Engineer: A glutamate on one of the target's helices meets an alanine, a phenylalanine and two arginines from our 87-residue minibinder. The target is UPF0235 protein DVU_1374, from Desulfovibrionaceae.

Its sequence is: MADRPAYVEAMGDGRWALLVWVQPGAKKDGLAGVADGRLRVRLSAPAVDNKANRGLERYMASLLGVRPARVSVASGQTSRRKRVVIESDAEPDWASLYETMQERNL

The starting binder is: SLRAAQELFELMKEGKVSKKDAREIFRKARKLRRAQRQGKSDEEILKAAKEFIDYLRKNGLSFLLPMVAANVPDSDLKEKVKELIKQ

Predicted starting complex, target first:
Amino acid sequence: MADRPAYVEAMGDGRWALLVWVQPGAKKDGLAGVADGRLRVRLSAPAVDNKANRGLERYMASLLGVRPARVSVASGQTSRRKRVVIESDAEPDWASLYETMQERNL
Amino acid sequence: SLRAAQELFELMKEGKVSKKDAREIFRKARKLRRAQRQGKSDEEILKAAKEFIDYLRKNGLSFLLPMVAANVPDSDLKEKVKELIKQ
Repeated sequence: MADRPAYVEAMGDGRWALLVWVQPGAKKDGLAGVADGRLRVRLSAPAVDNKANRGLERYMASLLGVRPARVSVASGQTSRRKRVVIESDAEPDWASLYETMQERNL
Repeated sequence: SLRAAQELFELMKEGKVSKKDAREIFRKARKLRRAQRQGKSDEEILKAAKEFIDYLRKNGLSFLLPMVAANVPDSDLKEKVKELIKQ
């Protein structure tokens, strides 16, 4: 509960920022670790129009167990370095991100 | 909780929990946490907790039973989970 990953910032008022680095066009969605304070995310969505950003929003929502409407790319829409905001009154399930990363390394 | 997930991973690295069991424990912990976040009934949440408890007991992992309660932040439900663990 006191533990919060380095790639997460509490914004207040039920908002939480995730700092990510995105690789689109992967074979499947996955978490590839943490580097330089950013969660590294592989996405199967192609890097065209908004598909990578929508794919990122849906994938993060799925991992955290929140509705996709509560997850948005707030900055970095055309950059691999993105800031994702989650609207949630309760602190999101950061353990799910850690578990997902470790399961892929098993 | 994040701490509990980190501790499980360390036990796996030490060879005290198999990779298969670590995956199943992670999956059951997420199921238990998601039932709570989705506002499921106490009965549904306790069912998920009991499934987690049963898995640990069946697989010789009873030393990890406190982990089940660690995935239940609500104090009333947590006490009910602790009672299931004592059975």

Analyst: That is the target's Glu99. Every structure and binding effect here is computed, not measured. The binder's first helix lies against the target's Tyr98. Its second runs from the target's last residue, Leu106, past the acidic Glu103, Glu99 and Asp93. Each mutant is made from the best binder so far, the reference, and compared with it.

Engineer: With isoleucine in place of Phe9, methionine in place of Ala22 and serine in place of Arg30, should we expect the binder to improve?

Analyst: No, expect a steep decline. In the reference, Arg30 forms salt bridges with the target's Glu99 and Glu103, which serine cannot do. But the mutant has no reliable placement, and any of the three mutations could be responsible.

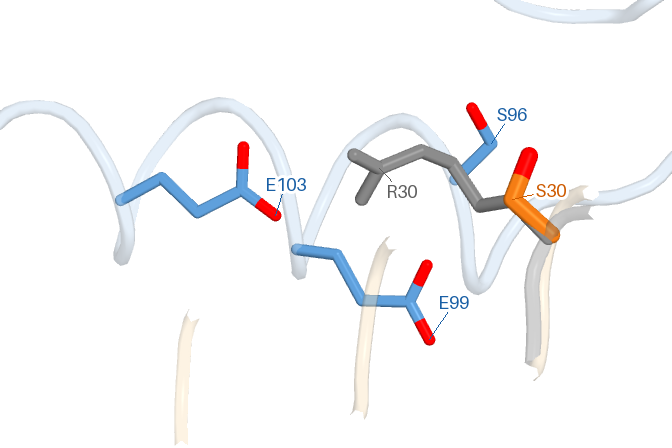
Serine (orange) in place of Arg30 (gray), overlaid on the reference pose, with target residues Ser96, Glu99 and Glu103 in blue. The close-ups each come from a single predicted structure, whose polar contacts are dashed; the text goes by what most predictions agree on, which may be fewer bonds.

Engineer: How's binding affected by alanine in place of Phe9?

Analyst: Positively, in the prediction, and this becomes the reference. Alanine on the first helix still touches the target's Tyr98 and Gln102, so the ring may be more bulk than this spot needs.

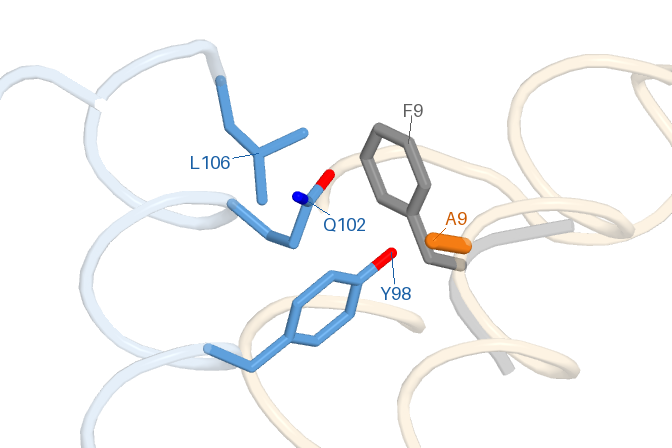
Alanine in place of Phe9, beside target residues Tyr98, Gln102 and Leu106.

Engineer: Do aspartate in place of Ala5, threonine in place of Arg30 and tyrosine in place of Arg37 weaken the interaction?

Analyst: Yes, the predicted interaction is much weaker, with no dependable pose. The reference's Arg37 hydrogen-bonds to the backbone of the target's Glu91. Removing two positive charges and adding a negative one near the target's Glu99 plausibly suits this acidic surface poorly.

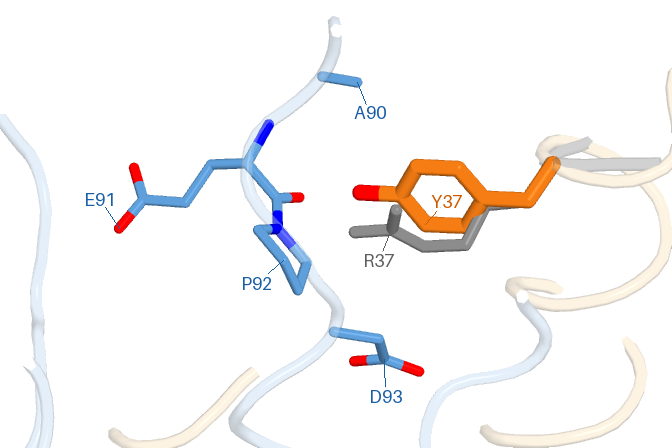
Tyrosine in place of Arg37, overlaid on the reference pose near target residues Glu91, Pro92 and Asp93.

Engineer: Do methionine in place of Leu2, phenylalanine in place of Gln6 and methionine in place of Lys19 improve complementarity?

Analyst: No, modelled binding worsens greatly. In the reference, Leu2 and Gln6 rest against the target's Tyr98, and Lys19 against its Leu106. The mutant's position is uncertain, so I can't tell which change matters.

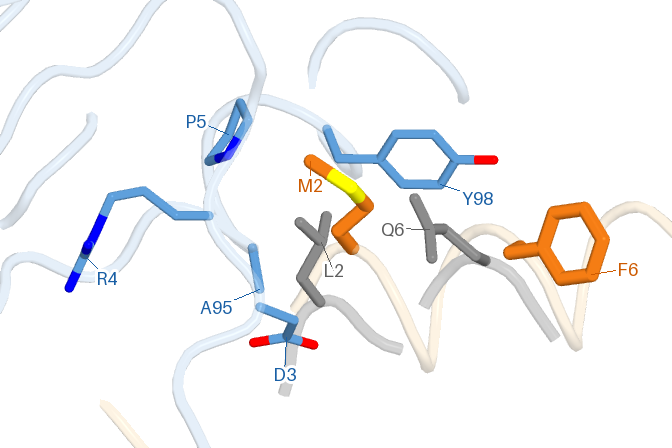
Methionine in place of Leu2 and phenylalanine in place of Gln6, overlaid on the reference pose near target residues Asp3, Pro5 and Tyr98.

Engineer: Do methionine in place of Ser1, tyrosine in place of Arg30 and lysine in place of Arg37 improve binding, or are they a liability?

Analyst: They're a major predicted liability, leaving no clear docking. Ser1 only grazes the target's Ala95, and lysine preserves the charge at 37. That makes losing Arg30's salt bridges my suspect, though this mutant doesn't isolate it.

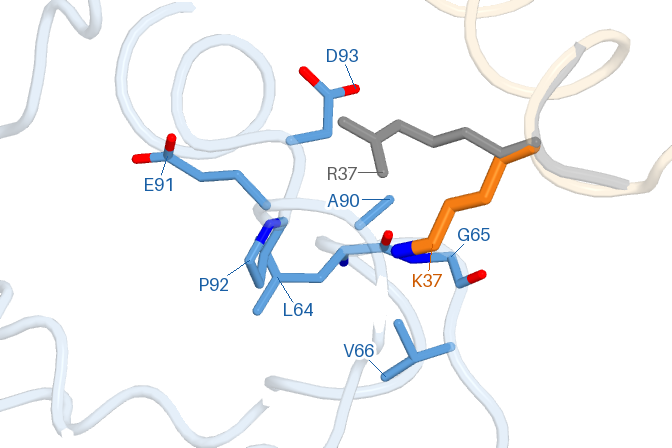
Lysine in place of Arg37, overlaid on the reference pose near target residues Glu91, Pro92 and Asp93.

Engineer: Should we expect improvement from lysine in place of Gln6, histidine in place of Met12 and arginine in place of Lys50?

Analyst: Yes, improvement is expected, and all three carry forward. Lys6 and His12 keep their predecessors' contacts with the target's Tyr98 and Leu106, respectively, while position 50, on the third helix, has no lasting contact. The binder's Lys19 gains a hydrogen bond to the target backbone at Leu106, and its Arg23 gains one at Glu103. These may help, but no single mutation earns the credit.

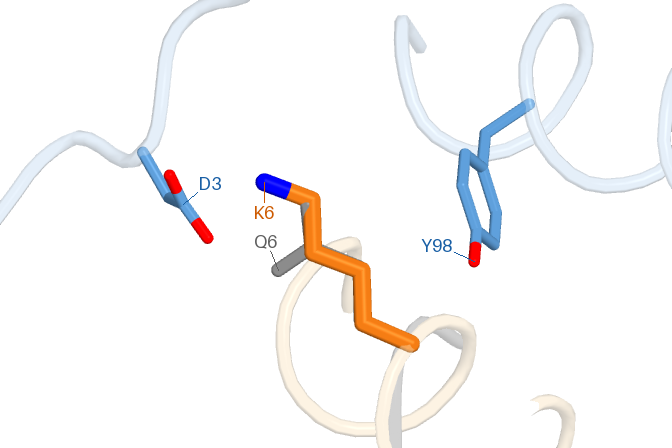
Lysine in place of Gln6, beside target residues Asp3 and Tyr98.

Engineer: How's binding affected by proline in place of Lys6, arginine in place of Ala29 and leucine in place of Arg30?

Analyst: Very negatively, by prediction, and no trustworthy pose emerges. Proline could disrupt the first helix, arginine could crowd a spot where alanine just brushes the target's Glu99, and leucine cannot form salt bridges. Their effects can't be separated.

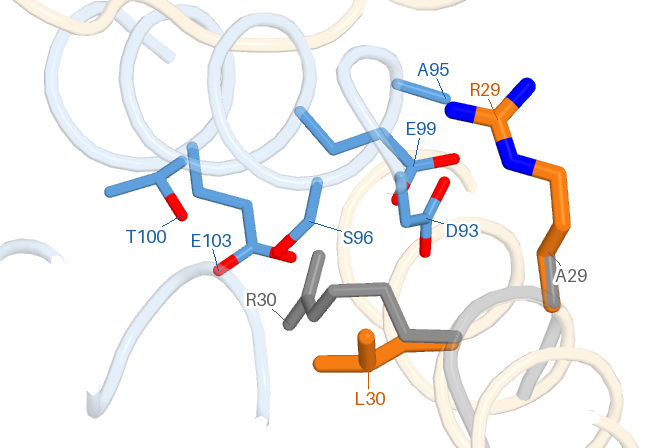
Leucine in place of Arg30 and arginine in place of Ala29, overlaid on the reference pose near target residues Ser96, Glu99 and Glu103.

Engineer: Does arginine in place of Ala5 weaken the interaction?

Analyst: Yes, it sharply weakens the computed interaction and leaves the pose unresolved. Ala5 sits against the target's Tyr98 and Glu99. Despite the nearby acid, a long positive side chain probably lacks room there.

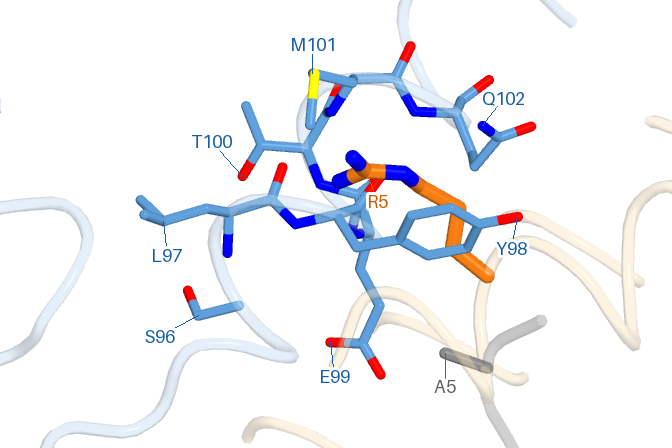
Arginine in place of Ala5, overlaid on the reference pose near target residues Tyr98, Glu99 and Gln102.

Engineer: Does glutamate in place of Lys19 improve complementarity?

Analyst: No, predicted binding is far worse, without a settled placement. Lys19, on the second helix, touches the target's Leu106 and hydrogen-bonds to its backbone. Glutamate cannot donate that bond and may be repelled by the carboxylate ending the target chain.

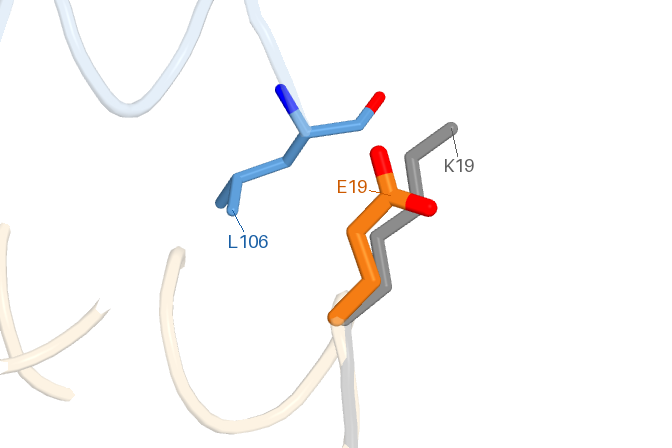
Glutamate in place of Lys19, overlaid on the reference pose near the target's Leu106.

Engineer: Does asparagine in place of Arg33 improve binding, or is it a liability?

Analyst: It's a large liability in the prediction, which finds no convincing pose. Arg33 bridges from the second helix to the target's Asp93 and Glu99. Asparagine is neutral and probably too short to span them.

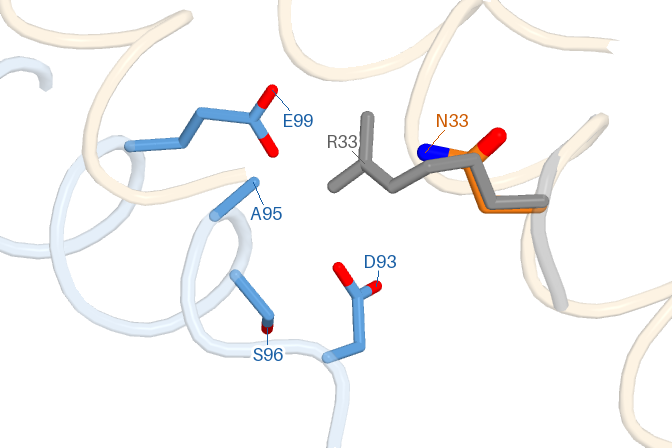
Asparagine in place of Arg33, overlaid on the reference pose near target residues Asp93 and Glu99.

Engineer: If we introduce glutamate in place of Phe63, should the binder improve?

Analyst: No, expect no meaningful change, so the reference stays. This position is on the binder's fourth helix, and neither side chain makes sustained contact with the target.

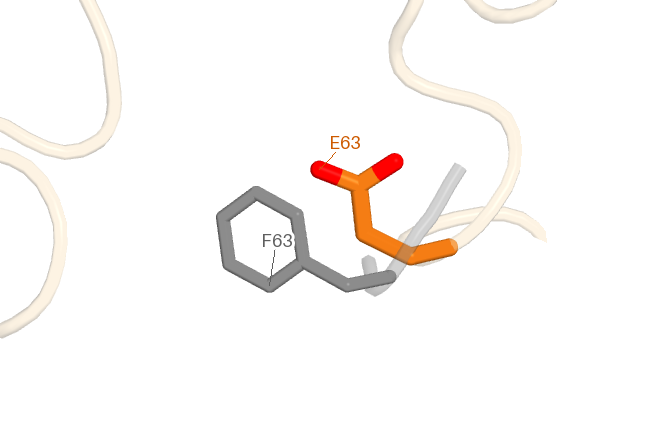
Glutamate in place of the binder's Phe63, with no target residue near enough to draw.

Engineer: How's binding affected by tryptophan in place of Phe26?

Analyst: Negatively, by a wide computed margin. Phe26, on the second helix, lies across the target's Glu99, Gln102 and Glu103. The larger ring may not fit, though there is no reliable pose to show it.

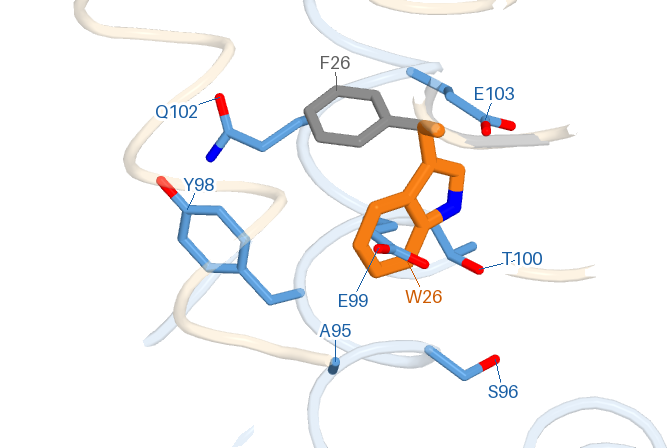
Tryptophan in place of Phe26, overlaid on the reference pose near target residues Glu99, Gln102 and Glu103.

Engineer: Does histidine in place of Arg30 weaken the interaction?

Analyst: Yes, severely, according to the prediction, and the docking becomes uncertain. This time Arg30 changes alone. Histidine is shorter and mostly uncharged, so it likely cannot hold the target's Glu99 and Glu103.

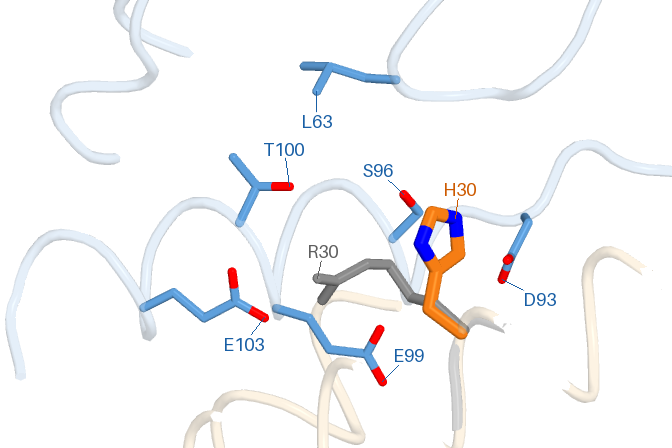
Histidine in place of Arg30, overlaid on the reference pose near target residues Ser96, Glu99 and Glu103.

Engineer: Do valine in place of Leu8, tyrosine in place of Leu11 and valine in place of Ala22 improve complementarity?

Analyst: Yes, modelled binding improves, and all three enter the reference. Ala22 scarcely reaches the target's Leu106, whereas valine nestles against it. That hydrophobic contact is a plausible cause, but positions 8 and 11, with no stable target contact before or after, might contribute through the binder's fold.

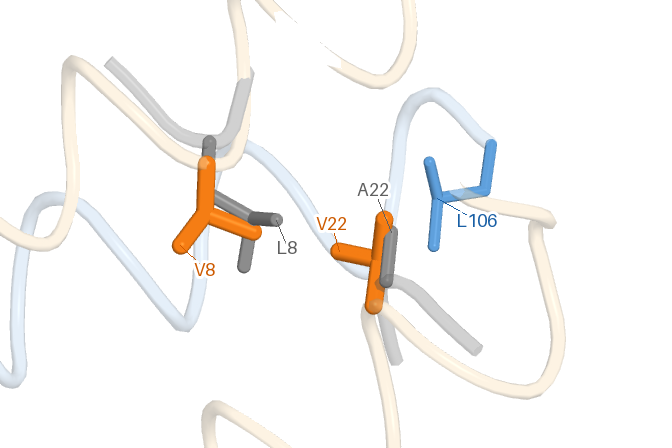
Valine in place of Ala22 and of Leu8, with the target's Leu106.

Engineer: Is methionine in place of Phe26 an improvement or a liability?

Analyst: It's a serious predicted liability. Methionine keeps contact with the target's Glu99 and Gln102 but loses Glu103, and the binder's Arg34 loses its hydrogen bond to the target backbone at Leu63. Since tryptophan also fares badly, phenylalanine's size and flat shape both seem to matter.

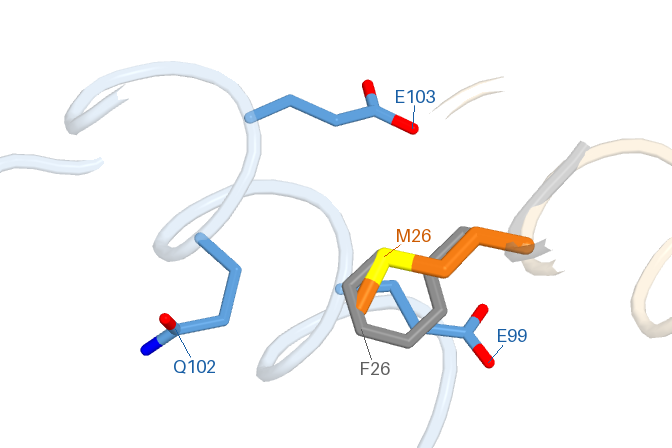
Methionine in place of Phe26, beside target residues Glu99, Gln102 and Glu103.

Engineer: Should we expect glutamine in place of Arg30 to improve the binder?

Analyst: No, expect a large decline. A hydrogen bond to the target's Glu99 replaces both salt bridges, and the binder's Lys19 and Arg34 lose their bonds to the target backbone. Its Arg37 gains a salt bridge with the target's Asp93, apparently too little to compensate. Polarity without charge seems insufficient at 30.

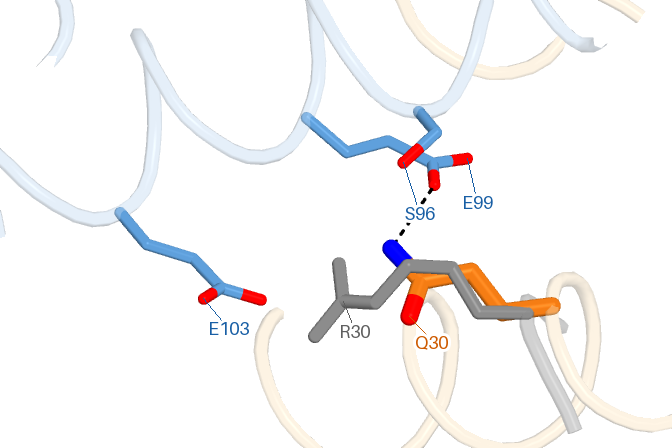
Glutamine in place of Arg30, beside target residues Ser96, Glu99 and Glu103.

Engineer: How's binding affected by leucine in place of Ala5, serine in place of His12 and leucine in place of Phe26?

Analyst: Very negatively in the model, with no credible placement. Leucine may crowd position 5 and underfill 26, while serine may fall short of the target's Leu106. I can't apportion the loss.

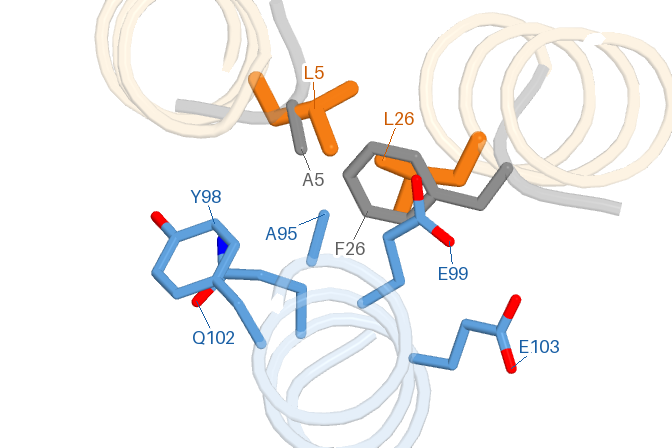
Leucine in place of Phe26 and of Ala5, with target residues Tyr98, Glu99, Gln102 and Glu103.

Engineer: On the current reference, does asparagine in place of Arg33 weaken the interaction?

Analyst: Yes, the expected weakening is again large. Here there is a pose to read: both salt bridges vanish, and asparagine only skims the target's Asp93. The binder's Lys19 also loses its hydrogen bond, and its Arg30 no longer touches the target's Ser96, suggesting that the loosening spreads.

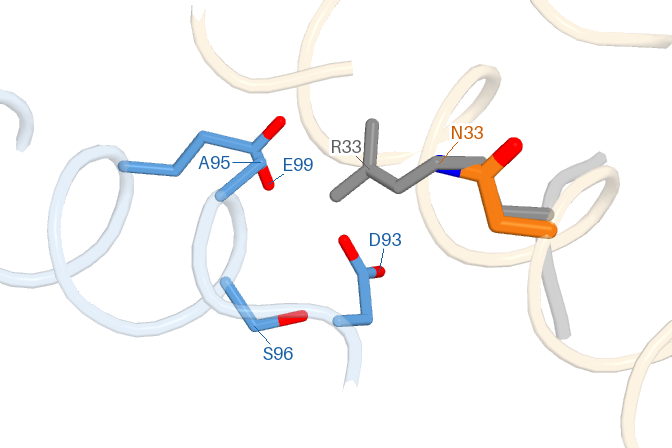
Asparagine in place of Arg33, beside target residues Asp93, Ser96 and Glu99.

Engineer: Do arginine in place of Ala5, valine in place of Lys6 and histidine in place of Arg27 improve complementarity?

Analyst: No, computed binding is much worse. The binder's Arg5 and Arg37 gain salt bridges with the target's Asp3 and Asp93, respectively, but positions 5, 6 and 9 all lose hold of the target's Tyr98. Contacts with its Pro5 and Pro92 go too, as does position 27's faint touch on its Glu103. The new charge pairs apparently can't repay the lost packing.

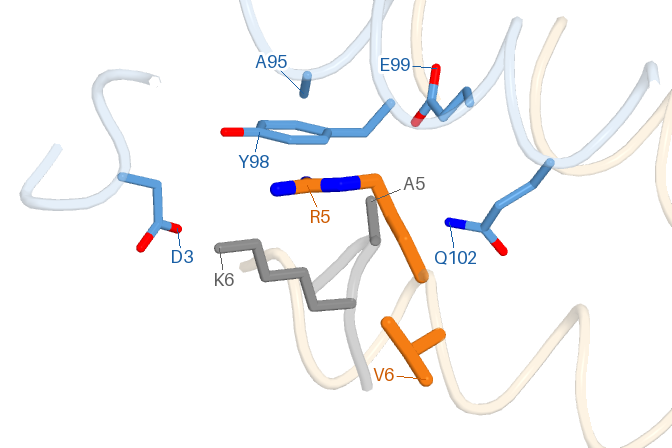
Arginine in place of Ala5 and valine in place of Lys6, beside target residues Asp3, Tyr98 and Glu99.

Engineer: Which design is best overall?

Analyst: The one carrying Lys6, Val8, Ala9, Tyr11, His12, Val22 and Arg50. It is predicted to bind far better than the starting design, with a confidently modelled interface.

Its sequence is: SLRAAKEVAEYHKEGKVSKKDVREIFRKARKLRRAQRQGKSDEEILKAAREFIDYLRKNGLSFLLPMVAANVPDSDLKEKVKELIKQ

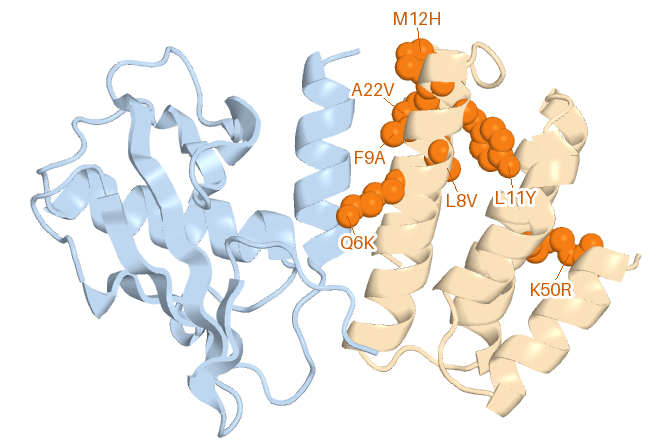
The final complex, with the target pale blue, the binder pale orange and side chains that differ from the start as orange spheres.

Engineer: So what does this target want from a binder?

Analyst: The predictions favor long, positive side chains along the second helix: Arg30 and Arg33 for the target's Asp93, Glu99 and Glu103, and Lys19 for its chain end. The binder's Arg34 and Arg37 bond to the target backbone, though neither is changed alone. Position 26 prefers phenylalanine to tryptophan or methionine.

On the first helix, they favor small residues at 5 and 9, against the target's Tyr98. Valine at binder position 22 appears to suit the target's Leu106, though it arrives with other mutations. They argue against bulk at 5, a negative charge at 19, and giving up the arginine at either 30 or 33.